Interviewer: The target is a DJ-1/PfpI family protein from Gammaproteobacteria, possibly a single domain: MKTILIIAPEGGMLLEATGIADIFTRANQLRPADAPEPHYQVTLATTQPHHVIHGASGFKLLAEHRLCDLAPHTPFDTIMVTGRGLTEEEGDQVAQWLSQAAPYARRVVSVCGGALLLTQAG

The starting minibinder is: SDEWKELARELIAQLPEEPREAAEEALALAEKEYEFRKANPNPNDPNGDGEFILAGFAPKGDYAVLIMVIVESDGTILVLIRVYNIN

Predicted structure:
Amino acid sequence: MKTILIIAPEGGMLLEATGIADIFTRANQLRPADAPEPHYQVTLATTQPHHVIHGASGFKLLAEHRLCDLAPHTPFDTIMVTGRGLTEEEGDQVAQWLSQAAPYARRVVSVCGGALLLTQAG
Amino acid sequence: SDEWKELARELIAQLPEEPREAAEEALALAEKEYEFRKANPNPNDPNGDGEFILAGFAPKGDYAVLIMVIVESDGTILVLIRVYNIN
């Protein structure tokens, strides 16, 4: 089983994070029937000091994690950084957390051209 | 291996013309991530090109497209596309 952390911005397009989660659900369904367990397990983190992510649409998501609560050494297989809608302050926060967390993850993936943010993280 | 790129281009060619610009932008973002990963190898990933995840999300005009590429060492190559009308 591979644990996937999605980091989503406040005020962004919710389709980015929910679409990624739905794709991992589909990927689990497409695995061979002889696979012994769900391959991917997805969880969501907010950049905010509360567990609610407010979308630009006015809809809300509940994040299981807040970045402020996540110890950087938490062993996620894959960290997915969604980049659309990040303010400069949010970007700095995520980059700072990733600079400490990236060595403990097997894969760090940027979405929507978040490569600059990954460069800042180190 | 570039097999995922051929699969992605084939899937985009099957889309209606209207979302195609967004899909091509999403693919370009995934390709940019792939090149960044090749230029910045992670020593914690012993398989290199054998296991990776790429994602590109591009809102363009009336559409947003999400492309994800999932490659695992067990021979899995998945290219998955979601097209949203956002007008």
């Amino acid at each position: 089983m591979k644990t996937i952390l999605i980091i989503a911005p406040e005020g962004g397009m919710l389709l980015e994070a929910t679409g990624i989660a739905d794709i991992f659900t589909r990927a689990n369904q497409l695995r061979p029937a002889d696979a012994p367990e769900p391959h991917y397990q997805v969880t969501l983190a907010t950049t905010q000091p509360h567990h609610v992510i407010h979308g630009a649409s006015g809809f809300k998501l509940l994040a299981e994690h807040r970045l402020c609560d996540l110890a950087p050494h938490t062993p996620f297989d894959t960290i997915m950084v969604t980049g659309r809608g990040l303010t400069e302050e949010e970007g700095d926060q995520v980059a700072q957390w990733l600079s400490q967390a990236a060595p403990y993850a097997r894969r760090v993936v940027s979405v929507c051209g978040g490569a600059l943010l990954l460069t800042q993280a180190g | 291996s570039d097999e995922w790129k051929e699969l992605a281009r084939e899937l985009i060619a099957q889309l209606p013309e209207e979302p195609r610009e967004a899909a091509e932008e999403a693919l370009a973002l995934a390709e940019k991530e792939y090149e960044f990963r090749k230029a910045n190898p992670n020593p914690n990933d012993p398989n290199g090109d054998g296991e990776f995840i790429l994602a590109g999300f591009a809102p363009k005009g009336d559409y947003a497209v999400l492309i994800m590429v999932i490659v695992e060492s067990d021979g899995t190559i998945l290219v998955l596309i979601r097209v949203y009308n956002i007008n």

Designer: All structures and effects here are computed, with no experimental confirmation.

Interviewer: Is asparagine in place of the binder's Gly56, with isoleucine in place of Met68, a gain or a loss for binding?

Designer: A large predicted loss, with no reliable pose. Gly56 grazes the target's Val111, while Met68 rests on its Ile20, Ile23 and Phe24. Crowding at 56 or shorter reach at 68 could be responsible.

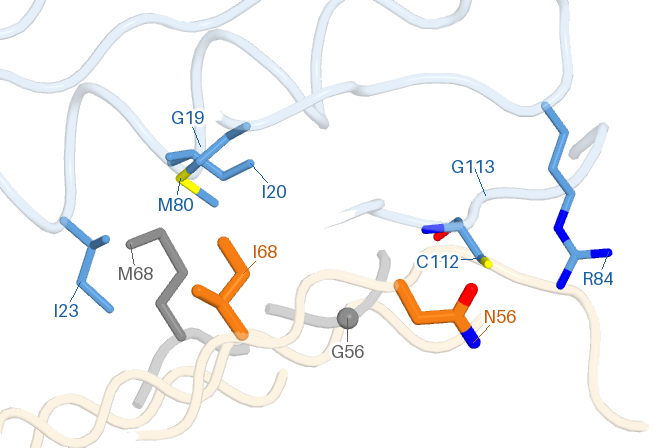
Binder mutations Gly56 to asparagine and Met68 to isoleucine near target Ile20, Ile23 and Cys112, with old side chains gray, new ones orange and target residues blue. The close-ups each come from a single predicted structure, whose polar contacts are dashed; some don't hold up in repeat predictions, and the text doesn't count them.

Interviewer: Would glycine in place of Ala58, with arginine in place of Asp74, make a stronger or weaker candidate?

Designer: Much weaker, as modelled, again without a dependable pose. Ala58 only brushes target Arg84, but Asp74 forms a salt bridge with target Arg31. Reversing that charge may cause repulsion, though glycine could also loosen its strand.

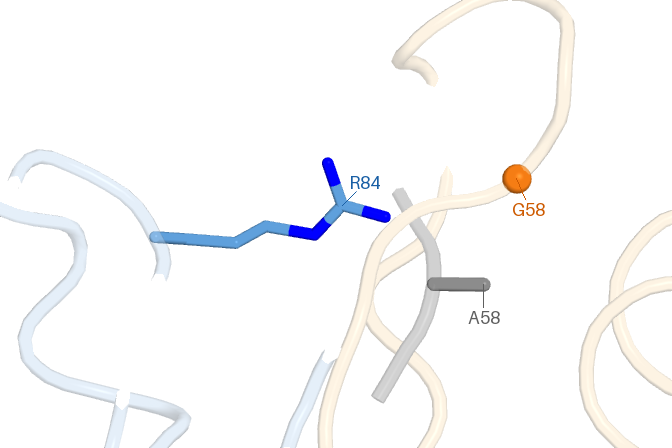
Ala58 to glycine near target Arg84, with the variant laid onto the reference pose.

Interviewer: Is glycine in place of Leu66 worse than the reference, our best design so far?

Designer: Yes, far worse in the prediction. This second-strand leucine covers Gly19, Ile20 and Ile23 on a target helix. Glycine scarcely reaches Ile23, probably leaving a hollow in the hydrophobic interface.

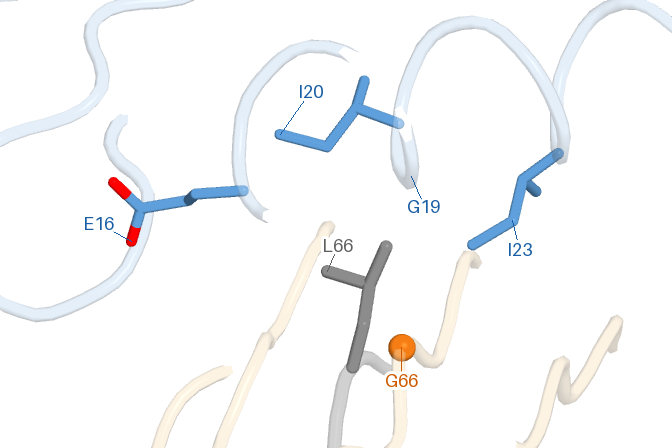
Leu66 to glycine beside target Gly19, Ile20 and Ile23.

Interviewer: Is methionine in place of Phe57 a gain or a loss?

Designer: A predicted loss. From the first strand, Phe57 contacts the target's Met13, Leu15, Glu16, Arg84 and Cys112, with a backbone hydrogen bond to Arg84. Methionine keeps only the first three, suggesting that a broad ring fills this site better.

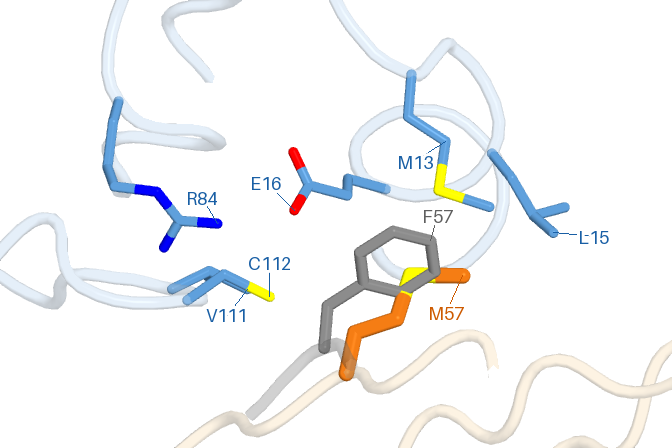
Phe57 to methionine among target Met13, Leu15, Glu16, Arg84 and Cys112.

Interviewer: Stronger or weaker with isoleucine in place of Glu33?

Designer: Neither; the predictions are equivalent. This helix position loses its hydrogen bonds to target Ser110 but still lies against it. Binder Asp45 gains a salt bridge to target Arg106, perhaps compensating. The reference stays.

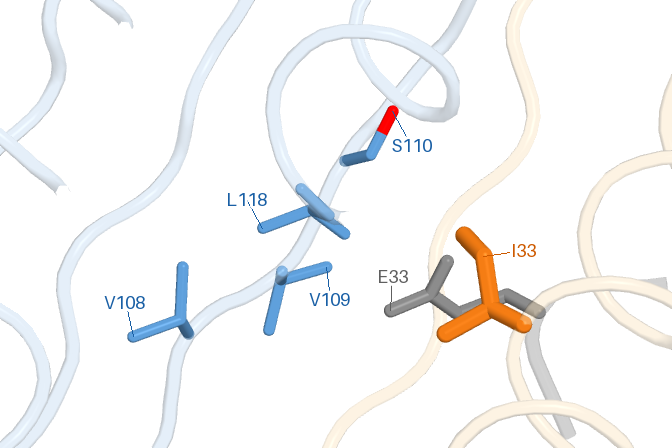
Glu33 to isoleucine beside target Val109 and Ser110.

Interviewer: Is leucine in place of Phe57, with tyrosine in place of Arg82, worse than the reference?

Designer: Yes, predicted to be much worse. Tyr82 keeps arginine's contact with target Ile23 and adds a hydrogen bond to the target's Asp22 backbone, but Leu57 retains only target Leu15. I suspect the missing ring, without excluding the tyrosine.

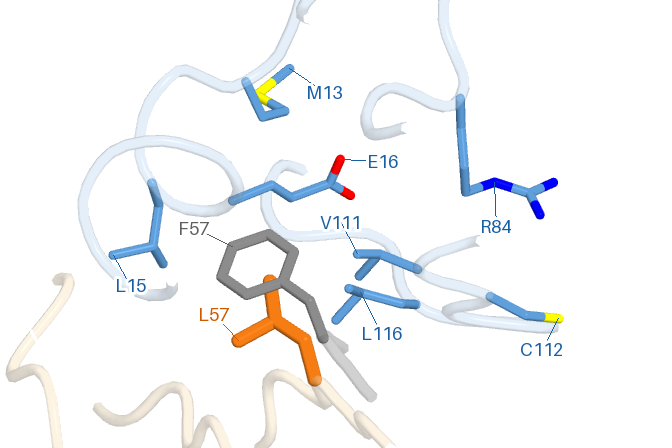
Phe57 to leucine near target Met13, Leu15 and Cys112.

Interviewer: Gain or loss with valine in place of Asn42?

Designer: A wash, as computed, so the reference stays. This loop position gives up its hydrogen bond to the target's Arg106 backbone, and neighbouring Asn44 loses its bond to target Pro103. Those bonds seem dispensable here.

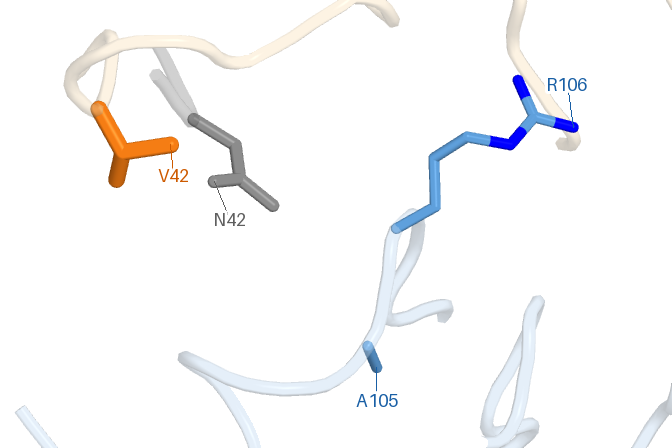
Asn42 to valine near target Ala105 and Arg106.

Interviewer: Would tryptophan in place of Asn42, with tyrosine in place of Ile70, be stronger or weaker?

Designer: Far weaker in the prediction, with no trustworthy pose. Both mutations add bulk, one against the target's Arg106 backbone and one where Ile70 meets target Phe24. Either ring might be too large.

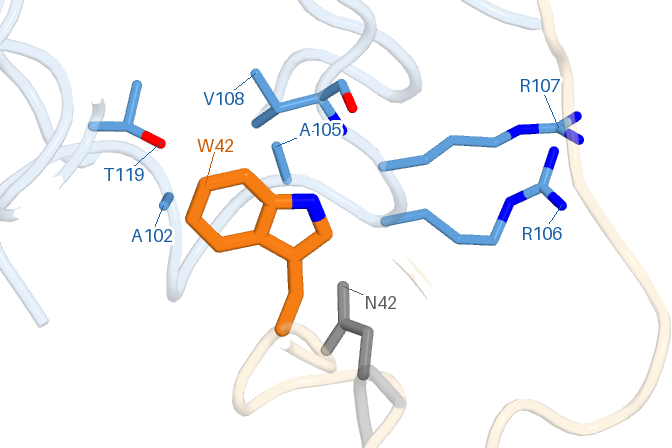
Asn42 to tryptophan near target Ala105, Arg106 and Val108.

Interviewer: Is glutamine in place of Arg37 worse than the reference?

Designer: No, it is predicted to be better, and becomes the reference. Arg37, on the second helix, skims target Arg107; glutamine skims target Val108 and Val109 instead. Binder Asn44 gains a hydrogen bond to the target's Ala105 backbone, and Asp45 a salt bridge to target Arg106. Removing a positive charge near those arginines may let the loop settle.

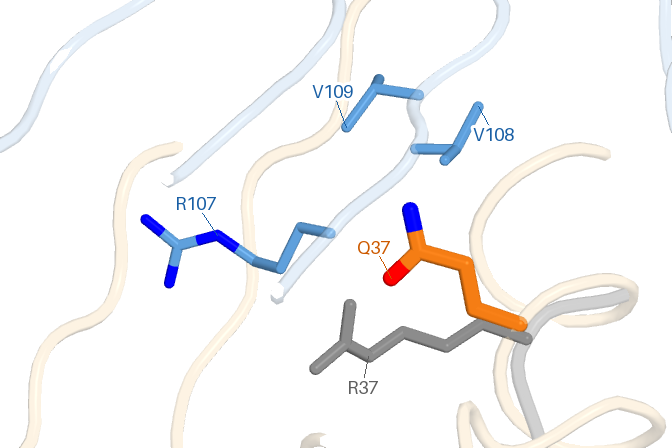
Arg37 to glutamine beside target Arg107, Val108 and Val109.

Interviewer: Is alanine in place of Leu80 a gain or a loss?

Designer: Neither, by prediction, and it isn't kept. Alanine still touches target Ile23 from the third strand, so leucine's extra length apparently adds little.

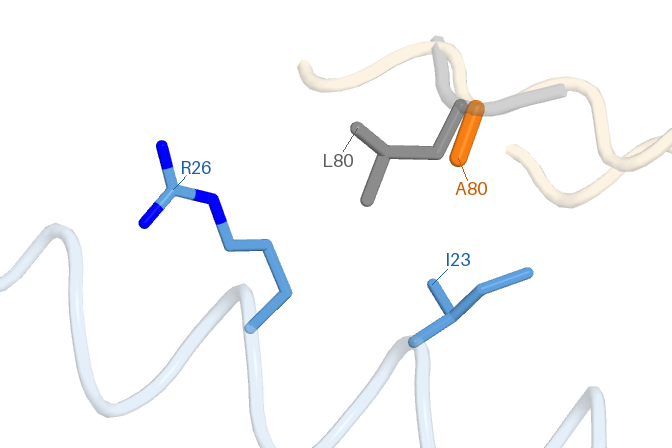
Leu80 to alanine near target Ile23 and Arg26.

Interviewer: Stronger or weaker with tryptophan in place of Phe57?

Designer: Expected to be equivalent, so phenylalanine stays. Tryptophan loses touch with the target's Cys112 and Val111, but keeps Met13, Leu15, Glu16 and the Arg84 hydrogen bond. Since methionine fares worse, an aromatic ring seems to be what counts.

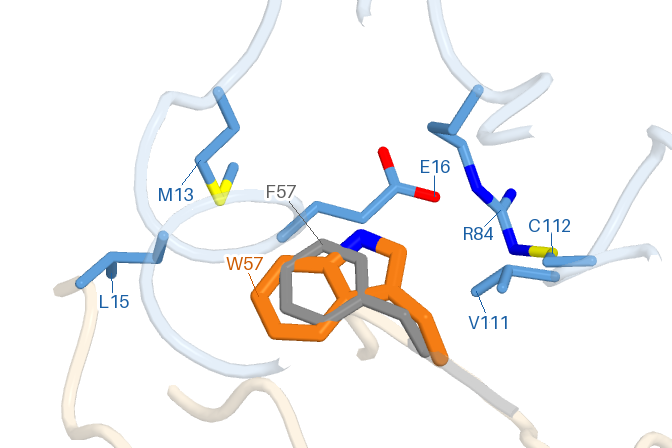
Phe57 to tryptophan among target Met13, Leu15, Glu16 and Arg84.

Interviewer: Is lysine in place of Phe36, with leucine in place of Phe57, worse than the reference?

Designer: Yes, modelled as worse. Lys36 keeps phenylalanine's contact with target Leu118, adding Ala115 and a hydrogen bond to Ser110. Leu57 loses target Met13 and the backbone bond to Val111. That fits an aromatic preference at 57, though placing a charge against hydrophobic residues could also cost something.

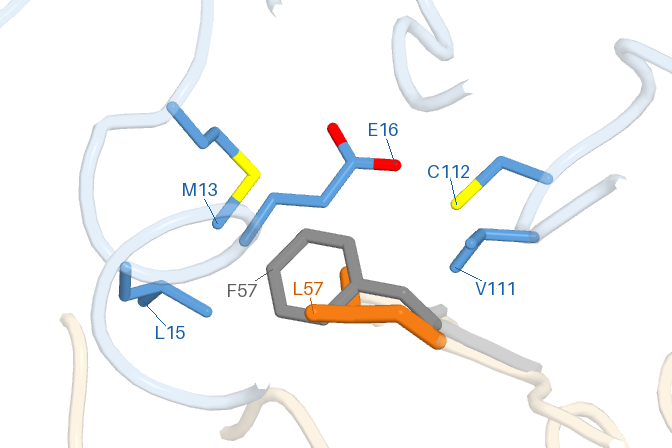
Phe57 to leucine near target Met13, Leu15, Glu16 and Cys112.

Interviewer: Gain or loss with valine in place of Ile70 and methionine in place of Ile86?

Designer: A computed loss. Valine no longer reaches target Phe24, only grazing Tyr40. Met86, near the binder's end, keeps target Met13 and adds Leu15. The lost Phe24 contact may outweigh that, but the mutations aren't separated.

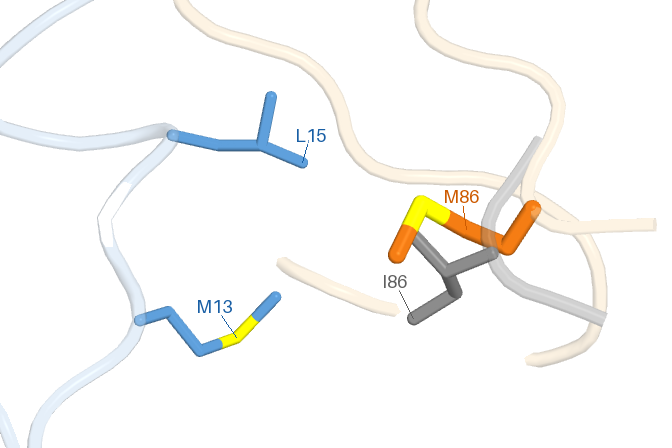
Ile86 to methionine beside target Met13 and Leu15.

Interviewer: Would phenylalanine in place of Asn44 be stronger or weaker?

Designer: Much weaker, by prediction, with no credible pose. Asn44 hydrogen-bonds to the target backbone at Pro103 and Ala105. Phenylalanine's ring cannot do that, and its bulk may crowd the loop.

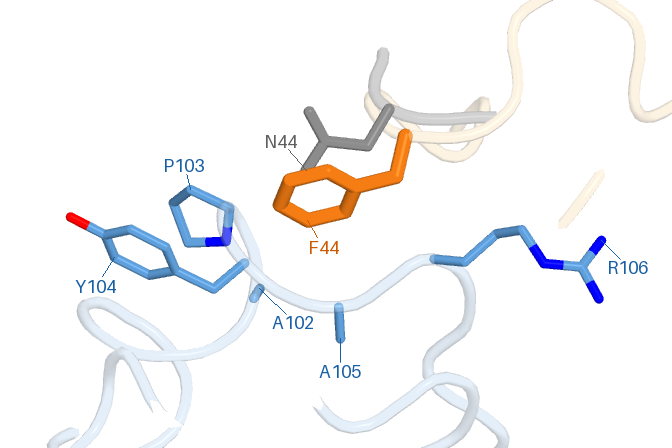
Asn44 to phenylalanine near target Pro103 and Ala105, with the variant laid onto the reference pose.

Interviewer: Is leucine in place of Met68 worse than the reference?

Designer: Yes, predicted to be worse. Leucine keeps target Ile23 and Phe24 but misses Ile20, and binder Asn44 loses its Ala105 bond. Methionine's longer, flexible chain probably spans this patch better.

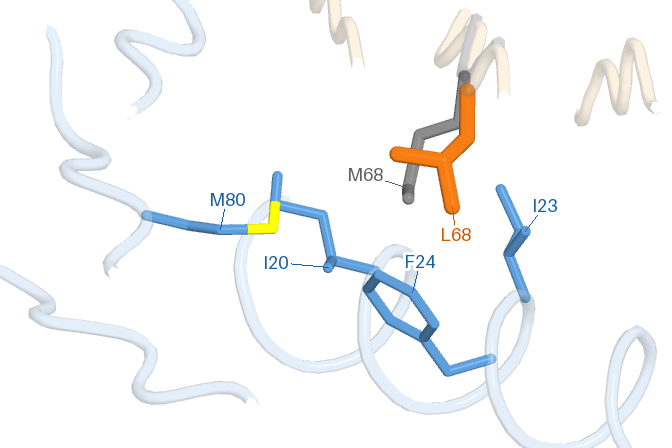
Met68 to leucine beside target Ile20, Ile23 and Phe24.

Interviewer: Gain or loss with glutamate in place of Pro59 and tryptophan in place of the binder's Tyr84?

Designer: A predicted wash, so neither is kept. Glu59 holds target Met13 but loses proline's contact with target Arg84, forming no salt bridge. Trp84 extends tyrosine's coverage of target Leu15 to Gly19. The effects may be small or may cancel.

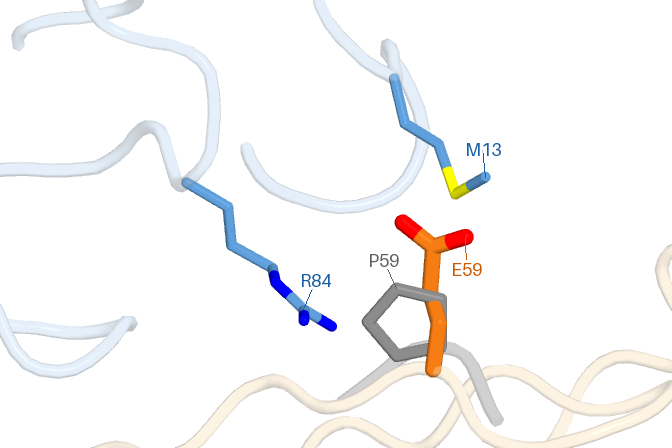
Pro59 to glutamate near target Met13 and Arg84.

Interviewer: Stronger or weaker with leucine in place of Asp45 and tryptophan in place of Tyr84?

Designer: Stronger, as modelled, and both are kept. Leu45 trades the loop's salt bridge to target Arg106 for packing against Arg106 and Arg107, presumably along their hydrocarbon stems. Trp84 again covers target Leu15 and Gly19, and binder Asp74 regains its Arg31 salt bridge. The previous variant makes leucine the likelier contributor, but neither mutation is tested alone.

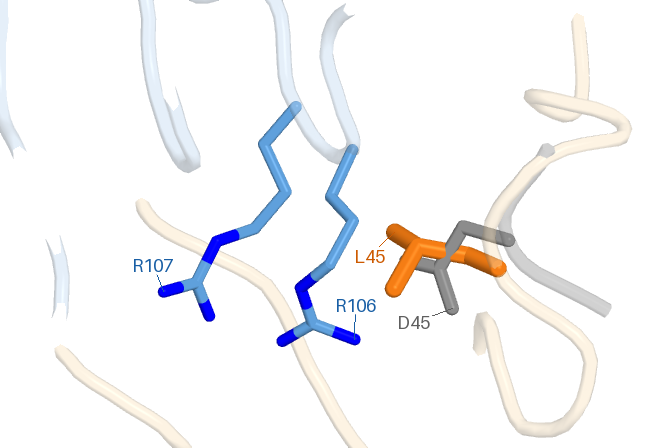
Asp45 to leucine beside target Arg106 and Arg107.

Interviewer: Which design comes out best overall?

Designer: That one, carrying Gln37, Leu45 and Trp84. It is predicted to bind far better than the start, with a confidently modelled interface: SDEWKELARELIAQLPEEPREAAEEALALAEKEYEFQKANPNPNLPNGDGEFILAGFAPKGDYAVLIMVIVESDGTILVLIRVWNIN

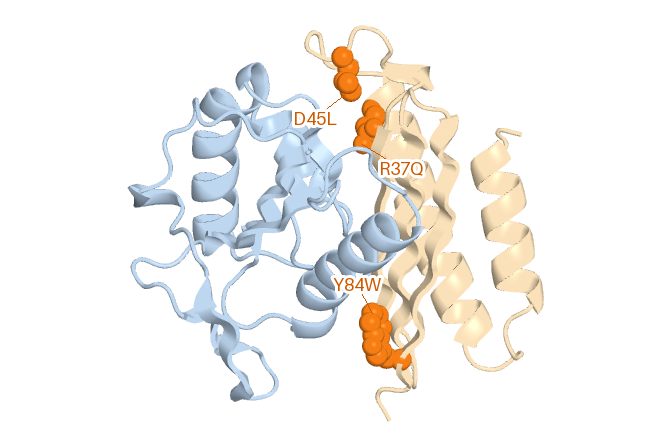
The final complex, with the target pale blue, the binder pale orange and the side chains at mutated positions 37, 45 and 84 as orange spheres.

Interviewer: What does this target want from a binder?

Designer: The predictions favor hydrophobic strands across the target's Ile20, Ile23 and Phe24: leucine at binder position 66, methionine at 68 and probably isoleucine at 70. They favor an aromatic ring at 57, against target Met13, Leu15 and Glu16, and asparagine at 44 for the target backbone. Near target Arg106 and Arg107, they prefer neutral glutamine at 37 and, paired with Trp84, leucine at 45.

Binder Ile53 packs against target Phe24 and Val109, while Glu51, Glu72 and Asp74 pair with target arginines, though none is tested alone. Positions 33, 42 and 80 tolerate isoleucine, valine and alanine, respectively. The predictions argue against shortening the central hydrophobic side chains, removing the ring at 57, putting one at 44 and, more tentatively, placing positive charge beside the target's arginines.